# Shaping a minibinder for a DUF86 protein

The starting design was a 94-residue minibinder set against a mostly helical surface of a DUF86 domain-containing protein from the Patescibacteria group.

Target sequence: MAIDLKIIKRKILLIERDLKKLKKIYVVSYKDYIKNSDLGDLAERNLERIIGRLIDINYHILSQEKEIMPNDYYSSFIDMGKQGYLADNLAESMANSAGLRNRLAHEYDEIDDKKVYEAIGRTIKEVPKYLATVLAKVDKRAKQNRLV

Starting binder: EPERFLDFLIDRGNYEVLAAMVAFSVRRLGLSPSGFFEFDGDDYSGVKFDDDDLEFVKALLLAVMEDDLEEFLAEFEEAFGDDYEDVIDEFFDQ

The binder's Leu29, at the end of helix 2, and Leu31 and Phe36, in the following loop, covered a largely nonpolar target patch around Ala132. Binder helix 3 added Phe56 and Leu60 to that patch, while its acidic residues reached the target's Asn89 and Lys129. All complexes described here were modeled, and every binding outcome is a prediction rather than a measurement.

Each variant was made from, and compared with, the current lead, initially the starting design.

## The central patch and its surroundings

D50E lengthened a binder loop aspartate that only grazed the target's Lys125. The predicted effect was neutral, and Asp50 stayed. Glu50 found no steady partner, suggesting that extra reach offered little here.

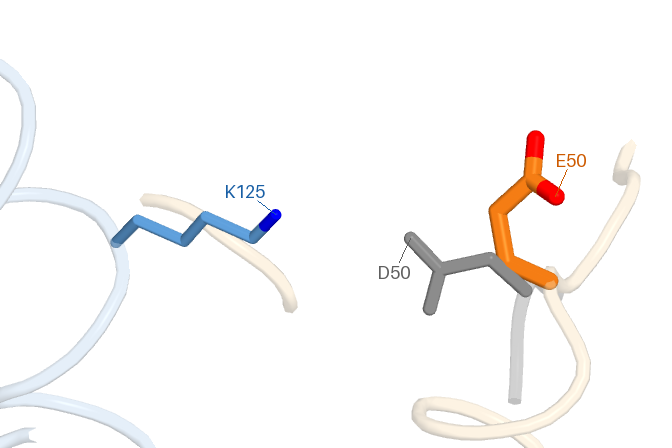
D50E near target Lys125, with the old side chain gray, the new one orange and target residues blue. Dashes in these pictures mark polar contacts in a single prediction; the text counts only contacts that most of the models share.

L29V/D53P altered the leucine resting on the target's Ala132, Leu135 and Ala136, along with the helix 3 aspartate salt-bridged to its Lys129. The predicted effect was strongly negative, and the pair was dropped. The variant could not be placed reliably on the target. Valine shortens the side chain, while proline removes a charge and can disrupt a helix, so either might be responsible.

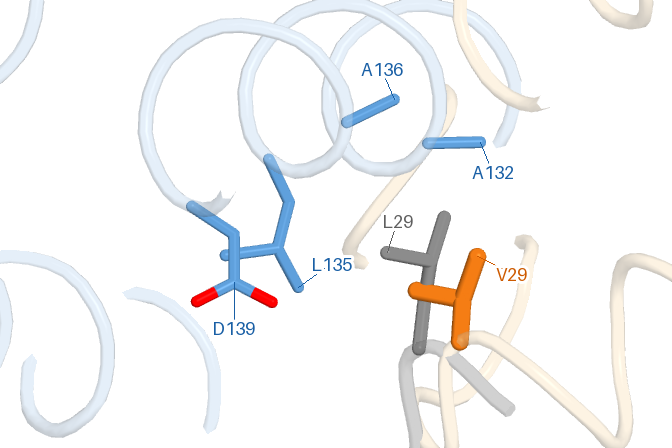
L29V laid onto the earlier pose, beside target Ala132, Leu135 and Ala136.

F8Y added a hydroxyl to a helix 1 phenylalanine with no steady target contact. The prediction was essentially unchanged, and Phe8 remained. Tyr8 likewise sat away from the interface.

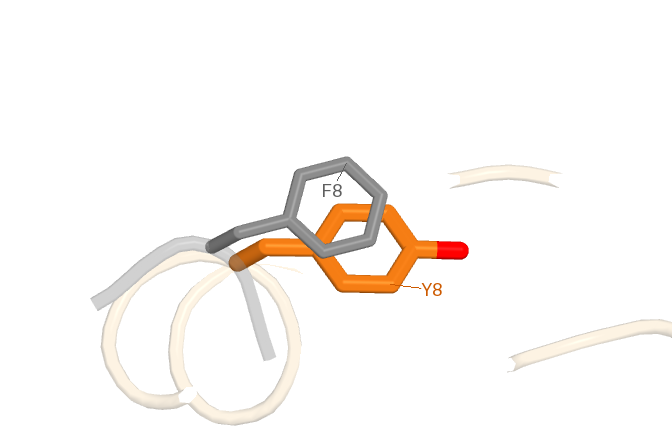
F8Y, with no target residue close enough to draw.

L31A/E66G trimmed two binder loop residues: Leu31, which lay against the target's Leu131, Ala132 and Leu135, and Glu66, which leaned on its Lys140. With a strongly negative predicted effect, the variant was set aside. No dependable binding arrangement emerged. Lost hydrophobic packing is a plausible cause, but glycine's flexibility and lack of a side chain may also have mattered.

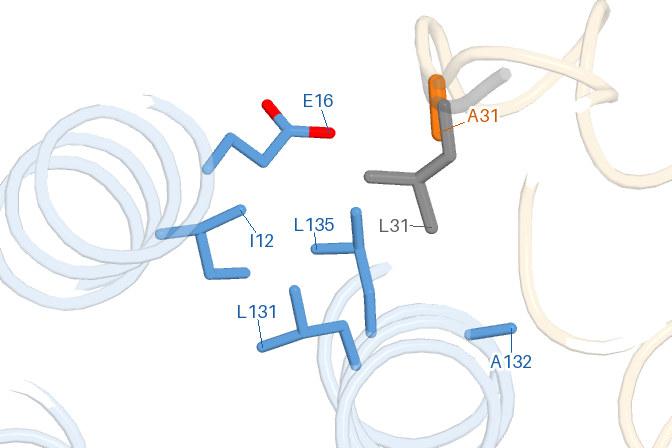
L31A laid onto the earlier pose, near target Leu131, Ala132 and Leu135.

## The loop and its helical neighbors

S32D/F36I changed a loop serine without a steady partner and the phenylalanine covering the target's Pro128, Lys129 and Ala132. The predicted effect was positive, making this the current lead. Ile36 kept Pro128 and Lys129, Asp32 made no lasting contact, and the binder's Phe56 lost touch with Ala132. These contacts do not explain the gain, and neither mutation can be credited alone.

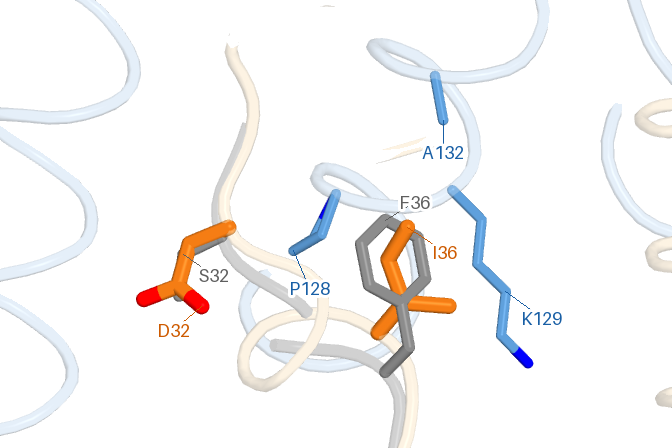
S32D/F36I with target Pro128, Lys129 and Ala132.

G35L put a side chain on a loop glycine that lightly brushed the target's Lys23, Ile124 and Pro128. Its predicted effect was neutral, so it was not kept. Leu35 met the target's Glu16, Lys20 and Pro128, and binder Asp32 formed a salt bridge with Lys20. Additional contacts need not pay off, perhaps because replacing glycine also restricts the backbone.

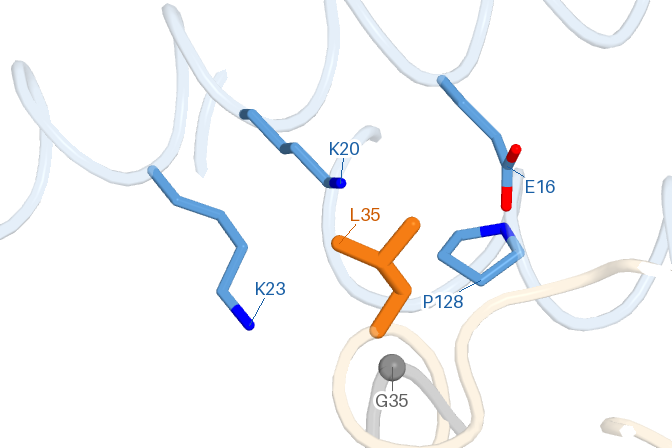
G35L among target Glu16, Lys20, Lys23 and Pro128.

L29F/E66D enlarged the leucine over the target's Ala132, Leu135 and Ala136 and shortened the glutamate beside its Lys140. The predicted effect was negative, leaving the current lead in place. Asp66 gained a salt bridge to Lys140, but Phe29 traded Ala132 for the target's Asp139. A carboxylate may be a poor neighbor for that ring, though the mutations were not separated.

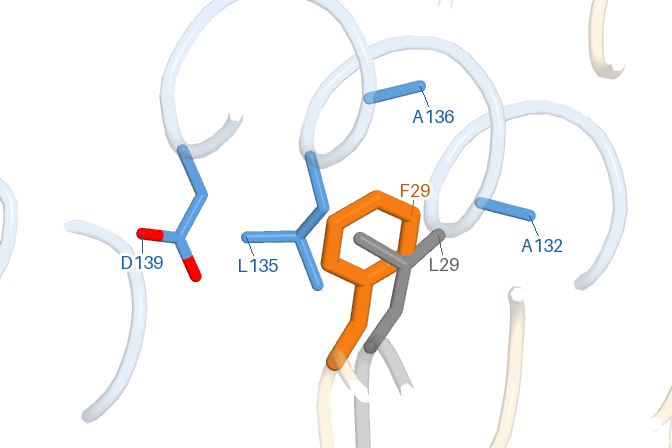
L29F beside target Ala132, Leu135, Ala136 and Asp139.

I36T placed a smaller, polar residue where isoleucine touched the target's Pro128 and Lys129. This was predicted to be neutral, and Ile36 stayed. Thr36 retained only Pro128, while the binder's Phe37 picked up Lys129, possibly compensating.

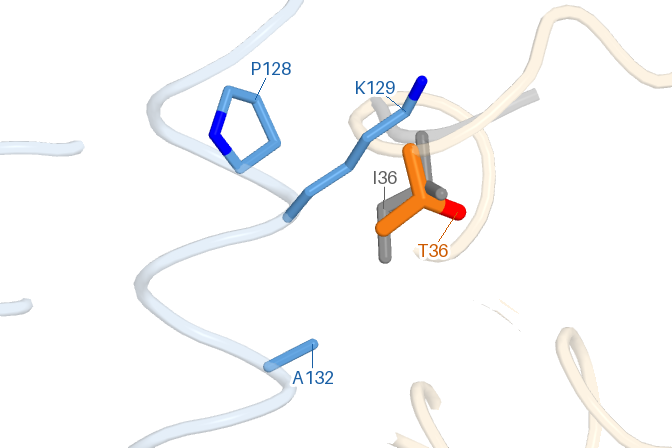
I36T with target Pro128, Lys129 and Ala132.

L31Y introduced an aromatic ring where leucine nestled against the target's Leu131, Ala132 and Leu135. A large negative effect was predicted, and the mutation was discarded. The binder had no well-defined placement, suggesting that tyrosine was too bulky or too polar for this spot.

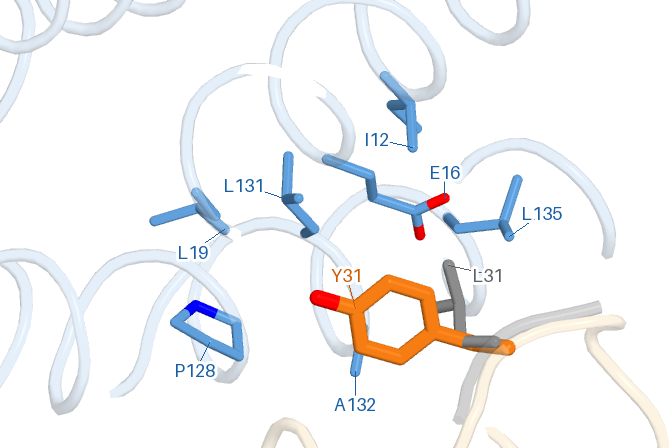
L31Y amid target residues including Ile12, Leu131, Ala132 and Leu135.

L31I kept the size of that same leucine but moved its branch point. The predicted effect was negative, so Leu31 was retained. Ile31 still reached the target's Leu131 and Ala132 but missed Leu135. The site appears to select for shape as well as hydrophobicity.

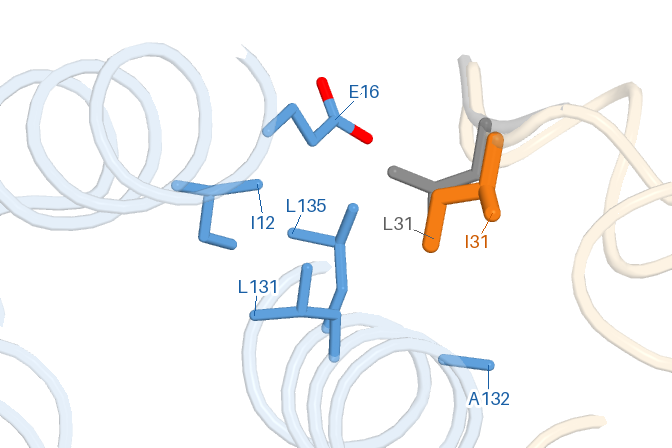
L31I near target Leu131, Ala132 and Leu135.

G35W installed the largest side chain at the glycine skimming the target's Lys23, Ile124 and Pro128. The variant had a positive predicted effect and became the current lead. Trp35 lay across the target's Glu16, Leu19, Lys20 and Pro128, spanning two helices. Its broad ring probably covered Leu19 and the nonpolar stems of charged residues more effectively than leucine had.

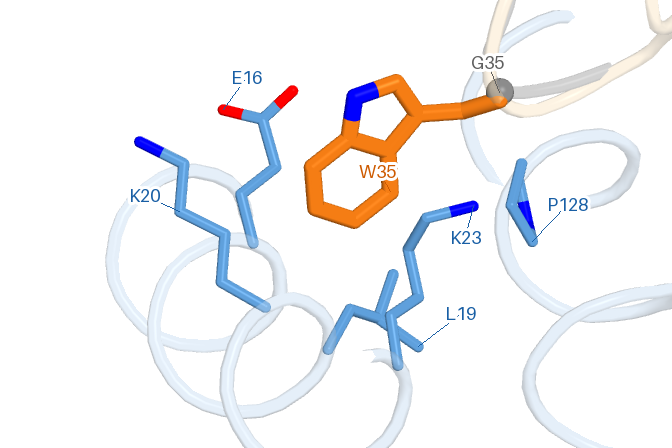
G35W with target Glu16, Leu19, Lys20, Lys23 and Pro128.

## The polar rim

E55F replaced a helix 3 glutamate that rested on the target's Ala87 and Asn89 and hydrogen-bonded to the latter. The predicted effect was sharply negative, and Glu55 stayed. Phe55 scarcely reached Asn89, binder Asp52 lost its own hydrogen bond there, and binder Ile36 left the target's Lys129. The ring seems to have dismantled a small polar network.

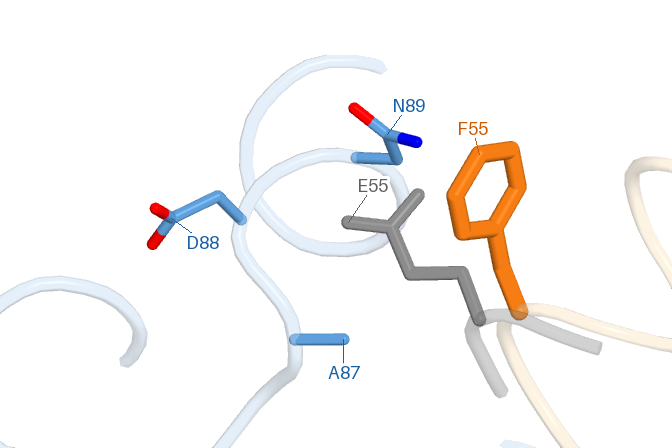
E55F beside target Ala87, Asp88 and Asn89.

R28N removed a positive charge from helix 2 near the target's similarly charged Lys143. The predicted effect was negative, and arginine was kept. Asn28 had no steady partner, while binder Leu29 and Ile36 lost contact with target Ala132 and Lys129, respectively. Asparagine is a poorer helix former, and loosened packing may have outweighed any relief from repulsion.

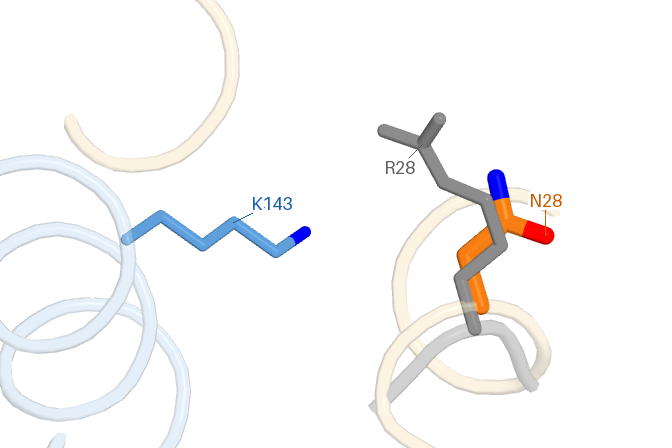
R28N near target Lys143.

## Across the target's paired helices

I36F restored the original ring where isoleucine contacted the target's Pro128 and Lys129. A positive predicted effect made this the current lead. Phe36 covered Pro128 and Ala132, and binder Phe56 regained Ala132. The binder's Asp50 and Glu66 also formed salt bridges with target Lys125 and Lys140, respectively. With Trp35 alongside, the ring may have seated the whole interface better. A mutation carried forward in a pair is thus worth retesting alone.

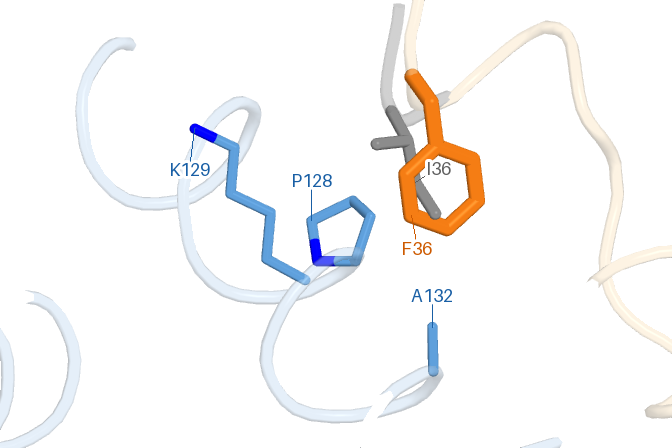
I36F with target Pro128, Lys129 and Ala132.

W35L shrank the tryptophan, which now touched the target's Leu19, Lys20, Lys23 and Pro128. Here the predicted effect was negative, and Trp35 remained. Leu35 exchanged Lys23 for the target's Glu16, while binder Asp52 and Glu55 lost contacts around target Asn89. As with G35L, leucine reached the site but apparently could not match the flat ring's coverage.

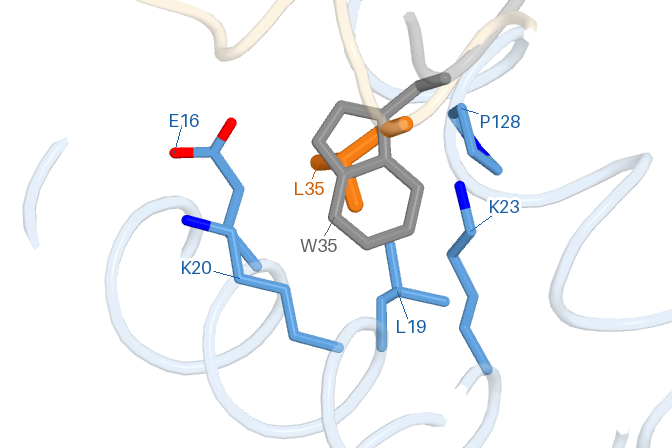
W35L among target Glu16, Leu19, Lys20, Lys23 and Pro128.

L29F/D32R enlarged the leucine on the target's Ala132, Leu135 and Ala136 and reversed the charge of a loop residue just brushing its Glu16. The predicted effect was strongly negative, and neither mutation was kept. Phe29 again swapped Ala132 for Asp139, and Arg32 formed a salt bridge with Glu16 but approached the target's positive Lys20. The binder shifted, taking Trp35 off target Leu19, Lys20 and Lys23. Either mutation could have driven that movement.

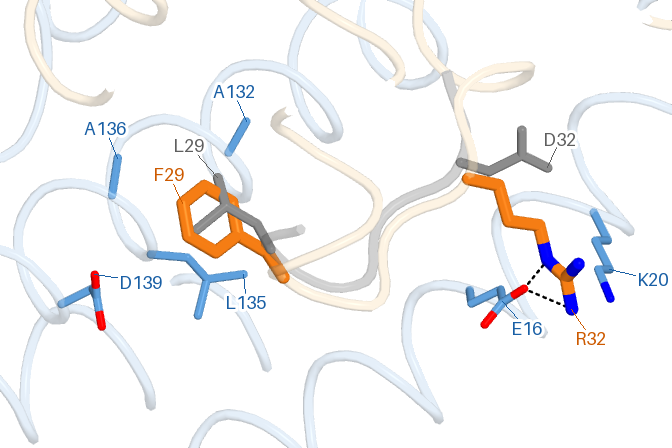
L29F/D32R with target residues including Glu16, Lys20, Ala132 and Asp139.

L31P/F56W changed the loop leucine against the target's Leu131, Ala132 and Leu135, and the helix 3 phenylalanine against its Lys129, Ala132 and Thr133. A large negative predicted effect left the current lead unchanged. Pro31 held only Leu135, while Trp56 lost Ala132 but hydrogen-bonded to Thr133 and the Lys129 backbone. The result fits the sensitivity of position 31, although tryptophan's share is unknown.

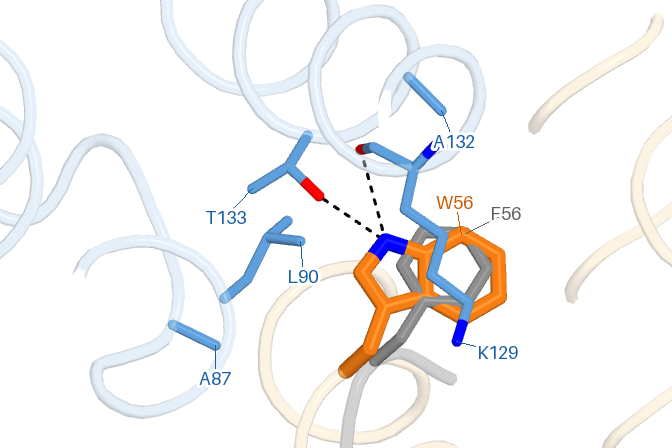
F56W near target Lys129, Ala132 and Thr133.

## What the target wants

The best design was the I36F variant, which differed from the start only by S32D/G35W. Its predicted binding ranked far above the starting design's, and its interface was modeled with confidence.

Final binder: EPERFLDFLIDRGNYEVLAAMVAFSVRRLGLDPSWFFEFDGDDYSGVKFDDDDLEFVKALLLAVMEDDLEEFLAEFEEAFGDDYEDVIDEFFDQ

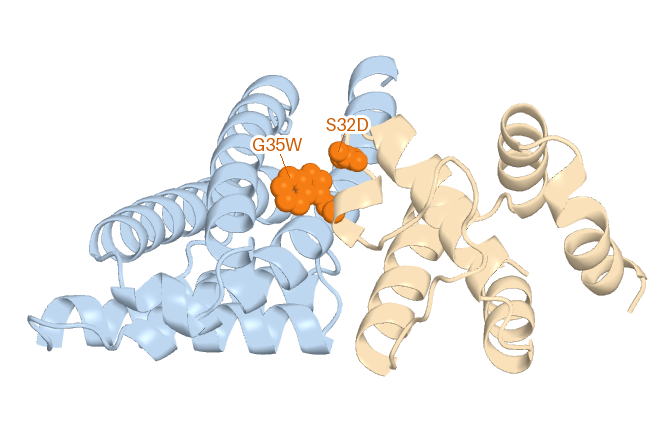
The final complex, with the target pale blue, the binder pale orange and side chains differing from the start as orange spheres.

The predictions favor a closely fitted hydrophobic center. That means leucines at binder positions 29 and 31 against the target's Leu131 to Ala136 stretch, tryptophan at 35 spanning its Leu19 and Pro128, and phenylalanine at 36 over its Pro128 and Ala132. Binder Phe56 and Leu60 complete this center, though the evidence is firmest at 31, 35 and 36, which were each changed alone.

Around it, the models favor polar partners: binder Glu55 and Asp52 hydrogen-bonding to target Asn89, and acids at 50, 53 and 66 facing target lysines. They argue against reshaping Leu31, reducing Trp35 to leucine, or placing phenylalanine at 55 or asparagine at 28. Valine or phenylalanine at 29, arginine at 32 and proline at 53 also look risky, but were seen only alongside other mutations.